# Antibody Fv variants against a Pseudoclavibacter DUF3263 protein

The target was the DUF3263 domain-containing protein from Pseudoclavibacter.

Target sequence: MINARARALLEFEAANPGRDLPKLDKIRRLGLTPEGYESRLEQLVADVDVMAEYPELVYRYWNQRRENGSRR

Starting Fv, numbered sequentially along each chain: VH: EVQLVQSGAEVKKPGESLKISCKGSGYIFTEALTGWVRQMPGKGLEWMGIILAELNNKRYSPSFQGQVTISADKSITTAYLQWSSLKASDTAMYYCARYEFTGGQLKADLWGQGTLVTVSS VL: DIVMTQTPLSSPVTLGQPASISCRSSQSRTRSNGVRQLSWLQQRPGQPPRLLIYEGSKRFSGVPDRFSGSGAGTDFTLKISRVEAEDVGVYYCMQNLILPNTFGGGTKVEIK

Every structure and binding outcome here came from computation, and none was measured in an experiment.

## Variant 1

When the binder carried heavy-chain swaps of N to G at position 57 and R to Y at position 59, its predicted affinity fell. These CDR-H2 changes removed an amide and traded a positive charge for an aromatic ring. Neither design could be placed reliably on the target, so contacts could not explain the drop. The start remained the running best.

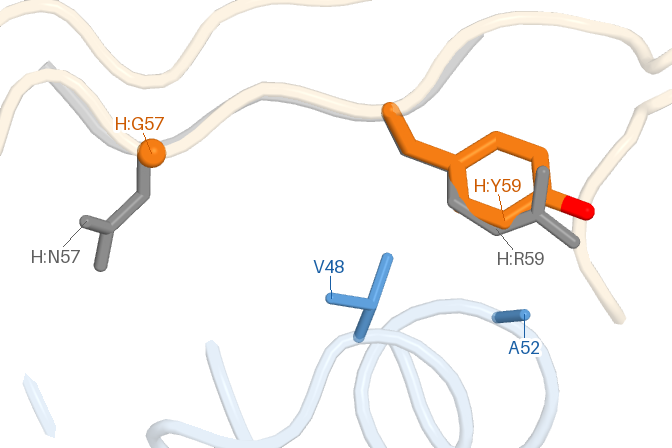
Heavy N to G at position 57 and R to Y at position 59, with the old binder laid onto the new pose, old side chains gray, new ones orange, and target V48 and A52 blue. These views use one predicted model apiece and draw its polar contacts as dashes; the text counts only contacts that most of the models share.

## Variant 2

According to the structural model, heavy L to V at position 33 with heavy G to S at position 103 decreased binding. The first swap shortened a hydrophobic side chain in CDR-H1, and the second put a small hydroxyl into CDR-H3. The binding geometry stayed uncertain, as did the cause of the loss.

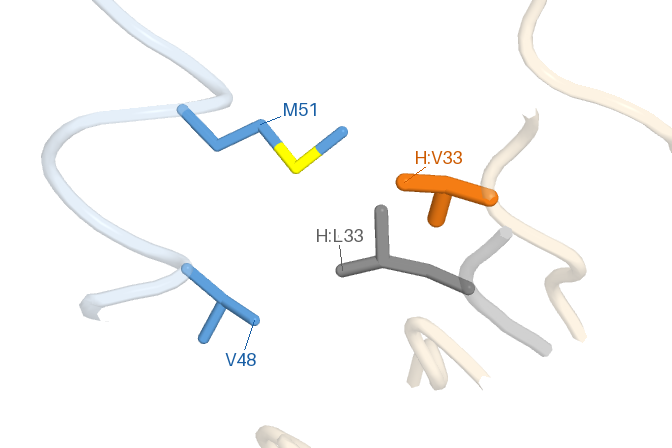
Heavy L to V at position 33, beside target V48 and M51.

## Variant 3

Two changes were made: heavy G to V at position 103 and light R to D at position 31. The predicted outcome for binding was a decline. CDR-H3 acquired a branched side chain and a CDR-L1 charge was reversed, but without a dependable pose I could not tie either to a contact.

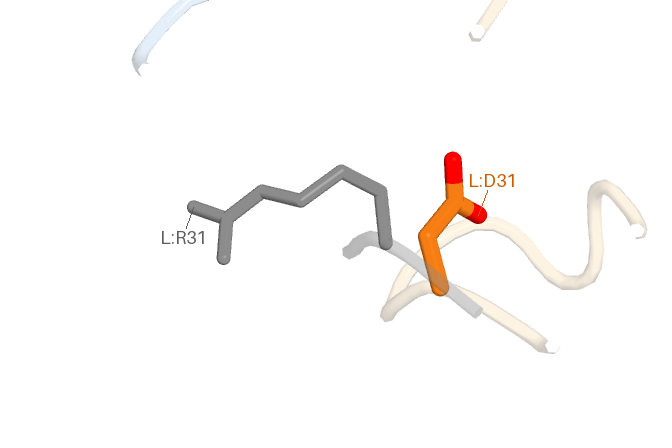
Light R to D at position 31, with the old binder laid onto the new pose and no target residue near enough to draw.

## Variant 4

The variant with heavy F to V at position 101 and heavy G to Y at position 103 was set against the running best, and its modelled binding was inferior. In effect, an aromatic ring moved two places along CDR-H3. The model still gave no trustworthy placement to interpret.

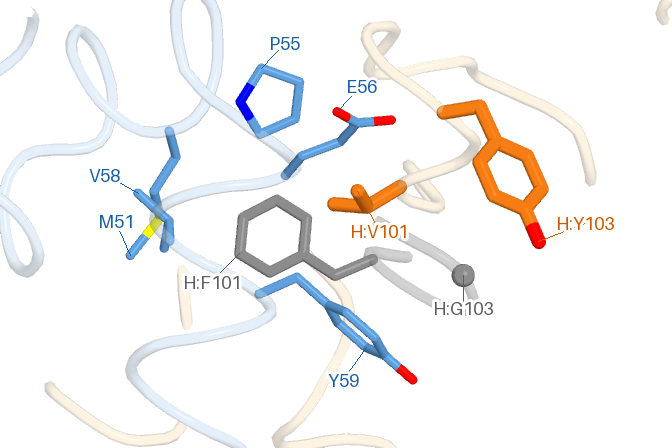
Heavy F to V at position 101 and G to Y at position 103, with target M51, P55, E56, V58 and Y59.

## Variant 5

With heavy F to A at position 101 and heavy L to V at position 106, the binder's expected affinity fell. Both swaps trimmed hydrophobic bulk from CDR-H3, though the unsettled pose left open what that bulk had touched. The start was still the running best.

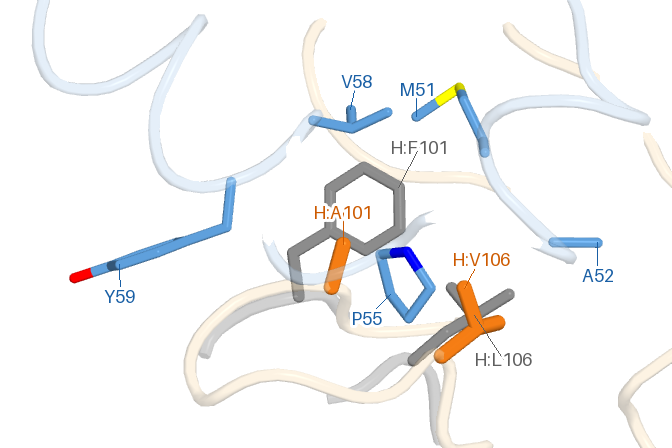
Heavy F to A at position 101 and L to V at position 106, with target M51, A52, P55, V58 and Y59.

## Variant 6

According to the model, heavy F to L at position 101 with heavy G to P at position 103 greatly increased binding. Where the start had no reliable pose, there was now a readable interface. Heavy L101 nestled against P55, V58 and Y59 on a target helix. Heavy P103 also leaned on target Y59, and its backbone formed a hydrogen bond with that of target E56.

Leucine plausibly fitted this hydrophobic patch better than a broad phenyl ring, while proline may have steadied the loop with its carbonyl ready to accept the bond. The swaps came together, so neither could take sole credit. Both were carried forward in the new running best.

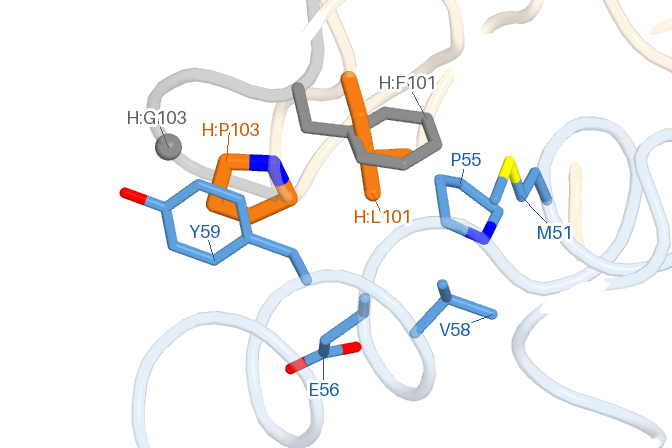
Heavy F to L at position 101 and G to P at position 103, with target M51, P55, E56, V58 and Y59.

## Variant 7

The binder received L to N at both heavy position 52 and light position 99. The computed outcome for binding was a steep decline. Heavy L52 had rested on target M51, whereas the asparagine hydrogen-bonded to the backbone of target A46. In CDR-L3, light L99 had covered target V48 and A52, but its replacement only grazed target D49.

Heavy N57 moved its hydrogen bond from the backbone of target A46 to that of V48, heavy R59 settled against target V48, and light R31 gained a salt bridge to target E56. My reading was that these additions could not repay the lost leucine packing. Neither swap was kept.

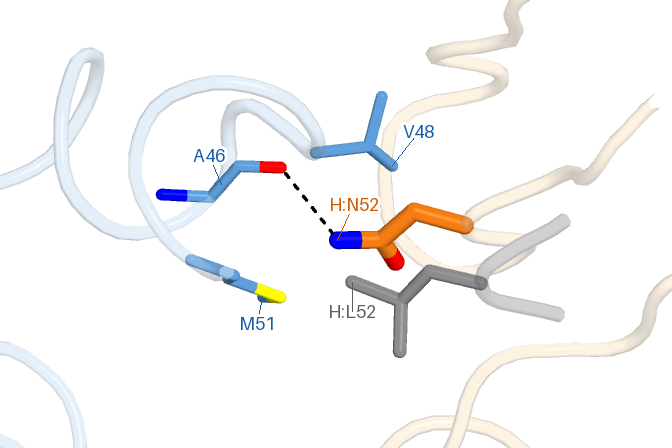
Heavy L to N at position 52, with target A46, V48 and M51.

## Variant 8

The variant with heavy N to S at position 57 and light L to N at position 99 was compared with the running best, and its predicted binding was far inferior. Heavy N57 had bonded to the backbone of target A46, and light L99 had lain against target V48 and A52. After the swaps, the model could no longer place the binder with confidence. Serine may have been too short for the bond, and asparagine too polar for the hydrophobic patch.

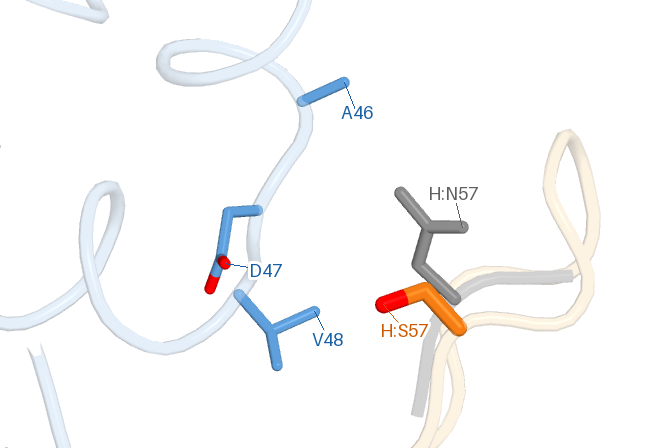
Heavy N to S at position 57, with target A46, D47 and V48.

## Variant 9

When the binder carried heavy L to F at position 55 and light L to N at position 99, its predicted affinity fell. Heavy F55 kept the leucine's contact with target A46 and also reached target W62, while heavy L52 gained packing against target A46. Light N99, however, held no consistent contact.

All three variants bearing light N99 had lost ground, which suggested that covering target V48 and A52 mattered, although that swap was never made alone. Variant 6 remained the running best.

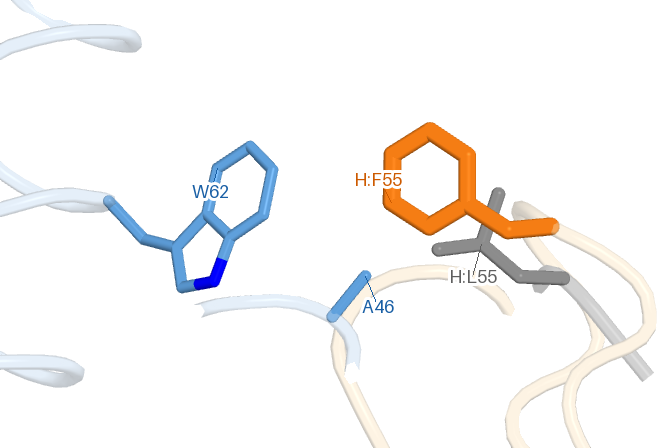
Heavy L to F at position 55, with target A46 and W62.

## Variant 10

In the structural model, heavy L to M at position 55 with heavy Q to L at position 105 sharply decreased binding. Heavy L55 had sat against target A46, but the more flexible methionine merely brushed target A46 and W62. Heavy position 105 skimmed target P55 with either side chain. Looser packing may have contributed, but these small differences did not explain so large a loss.

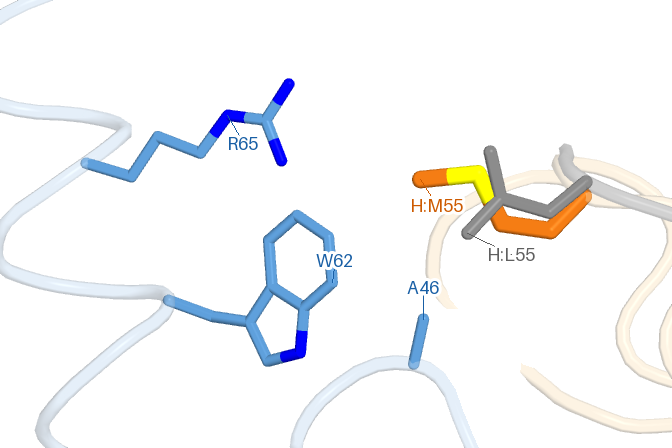
Heavy L to M at position 55, with target A46, W62 and R65.

## Variant 11

Two heavy-chain changes were made: E to N at position 31 and L to N at position 101. The predicted outcome for binding was a large decline, and the pose became unreliable. Heavy E31 in CDR-H1 had formed a salt bridge with target R66, which a neutral amide could not reproduce. Heavy L101 had covered target P55, V58 and Y59, a surface probably ill suited to asparagine. Either loss, or both, could have been responsible.

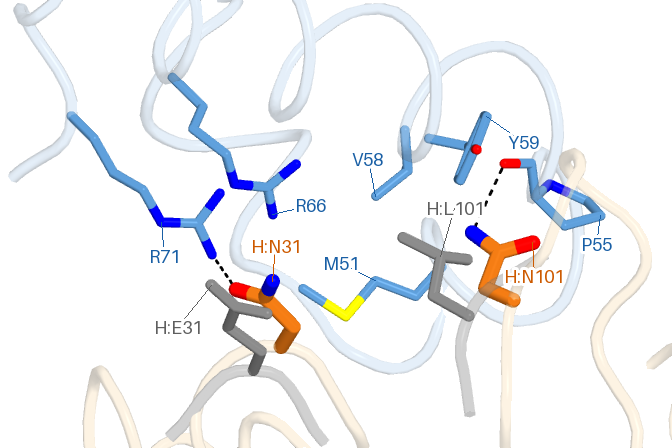
Heavy E to N at position 31 and L to N at position 101, with target M51, P55, V58, Y59, R66 and R71.

## Variant 12

The variant with heavy L to I at position 101 and light L to Y at position 97 was set against the running best, and its computed binding was inferior. Heavy I101 retained target V58 and Y59 but exchanged P55 for M51. Light position 97 stayed in glancing contact with target A52 and E53. Isoleucine branches closer to the backbone than leucine, so shape may have mattered beyond hydrophobicity, though a cost from the tyrosine could not be excluded.

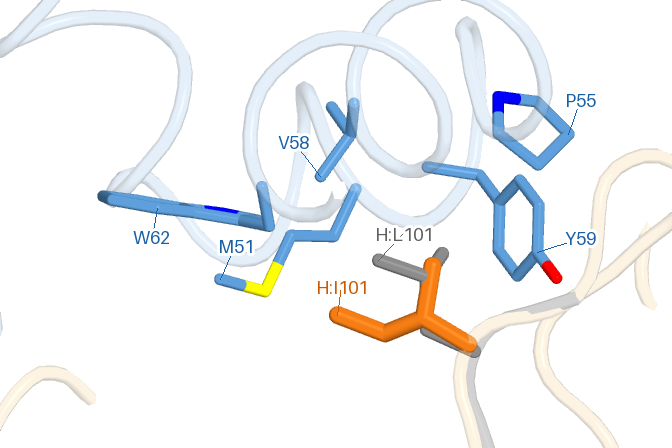
Heavy L to I at position 101, with target M51, P55, V58, Y59 and W62.

## Variant 13

With heavy L to N at position 52 and heavy L to F at position 55, the binder's predicted affinity rose. Heavy N52 gave up the leucine's packing against target M51 for a hydrogen bond to the backbone of target A46. Heavy F55 spanned target A46 and W62, where leucine had engaged only A46. Heavy N57 shifted its bond from the backbone of target A46 to that of V48 and came to rest against target D47.

CDR-H2 thus offered paired amides to the target's backbone and a ring to its tryptophan. Each swap had earlier lost alongside light N99, which pointed further toward that residue as the liability, but their separate contributions remained unknown. Both were carried forward in the new running best.

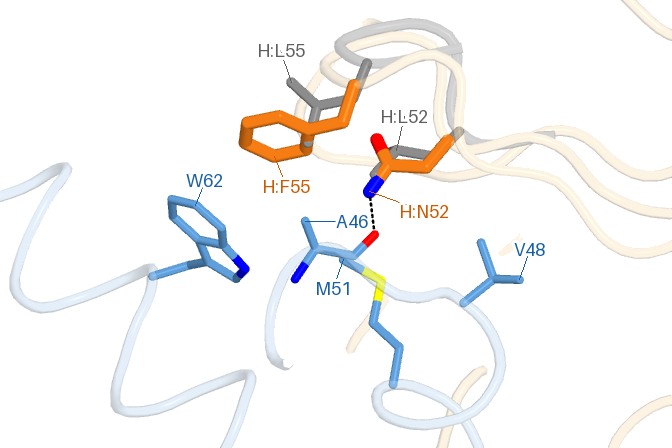
Heavy L to N at position 52 and L to F at position 55, with target A46, V48, M51 and W62.

## Variant 14

According to the model, heavy L to P at position 101 with light N to Q at position 101 decreased binding. The leucine's packing across target P55, V58 and Y59 gave way to faint proline contacts with target M51 and Y59. Neither light-chain amide engaged the target steadily, although light L99 gained contact with target D49. The likelier cause was that proline's compact ring could not fill the space leucine had left.

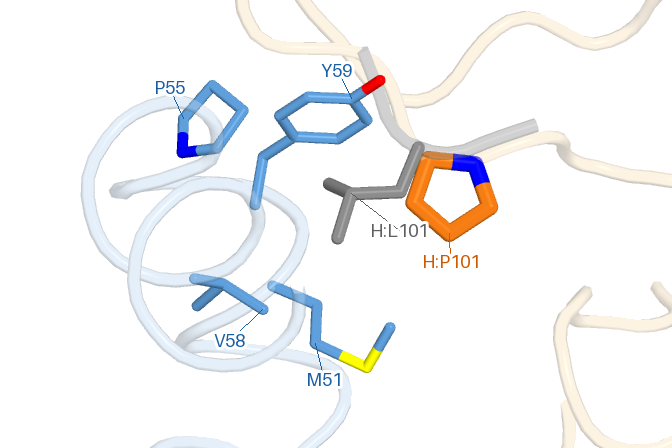
Heavy L to P at position 101, with target M51, P55, V58 and Y59.

## Variant 15

The changes were heavy K to I at position 58 and light I to V at position 98. The predicted outcome for binding was essentially no change. Heavy position 58 only grazed target V48 either way, and light V98 preserved the isoleucine's packing against target E53. Heavy N57 added contact with target V48 to no evident benefit. Both swaps seemed tolerated, but neither was kept.

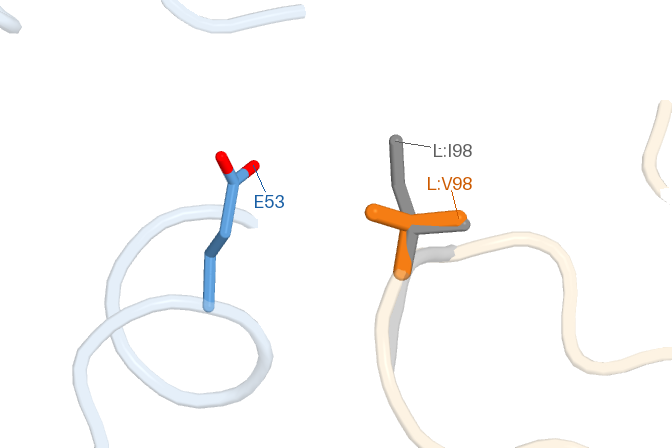
Light I to V at position 98, beside target E53.

## The overall best and what the predictions favored

Variant 13 was the overall best, with far better predicted binding than the start and a moderately confident interface. Its swaps were all in the heavy chain: L to N at position 52, L to F at position 55, F to L at position 101 and G to P at position 103.

Final Fv: VH: EVQLVQSGAEVKKPGESLKISCKGSGYIFTEALTGWVRQMPGKGLEWMGIINAEFNNKRYSPSFQGQVTISADKSITTAYLQWSSLKASDTAMYYCARYELTPGQLKADLWGQGTLVTVSS VL: DIVMTQTPLSSPVTLGQPASISCRSSQSRTRSNGVRQLSWLQQRPGQPPRLLIYEGSKRFSGVPDRFSGSGAGTDFTLKISRVEAEDVGVYYCMQNLILPNTFGGGTKVEIK

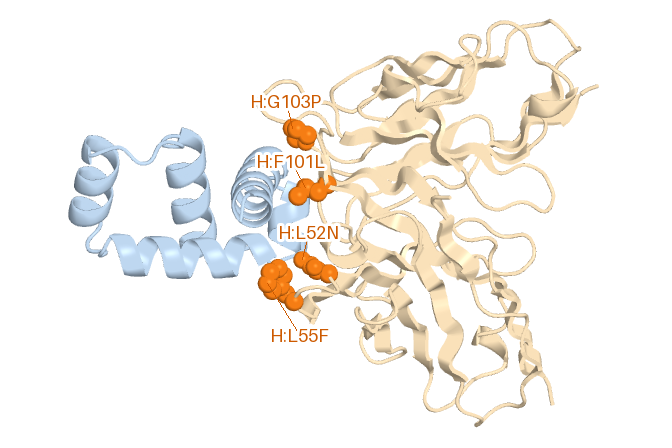
The whole final complex, with the target pale blue, the binder pale orange and side chains that differ from the start as orange spheres.

The predictions favored well-fitted hydrophobic side chains over the target's helical surface. That meant leucine at heavy 101 for target P55, V58 and Y59, paired with proline at heavy 103 for target Y59 and the E56 backbone. Heavy L33, I50 and L106 and light L99 together covered target V48, M51 and A52. In CDR-H2, the favored combination put amides at heavy 52 and 57 against the backbone of target A46 and V48, and an aromatic ring at heavy 55 against target W62.

Charged residues completed the modelled interface, though none was tested alone. Heavy E31 paired with target R66, heavy R59 paired with target D49, and light R31 bonded to the backbone of target A52 and E53.

The predictions disfavored variants with asparagine at light 99, methionine at heavy 55, a shortened side chain at heavy 57, or a polar, compact or β-branched residue at heavy 101. Because every swap had a partner, these cautions remained inferences, but added polar contacts were favored only while the leucines at heavy 101 and light 99 were in place.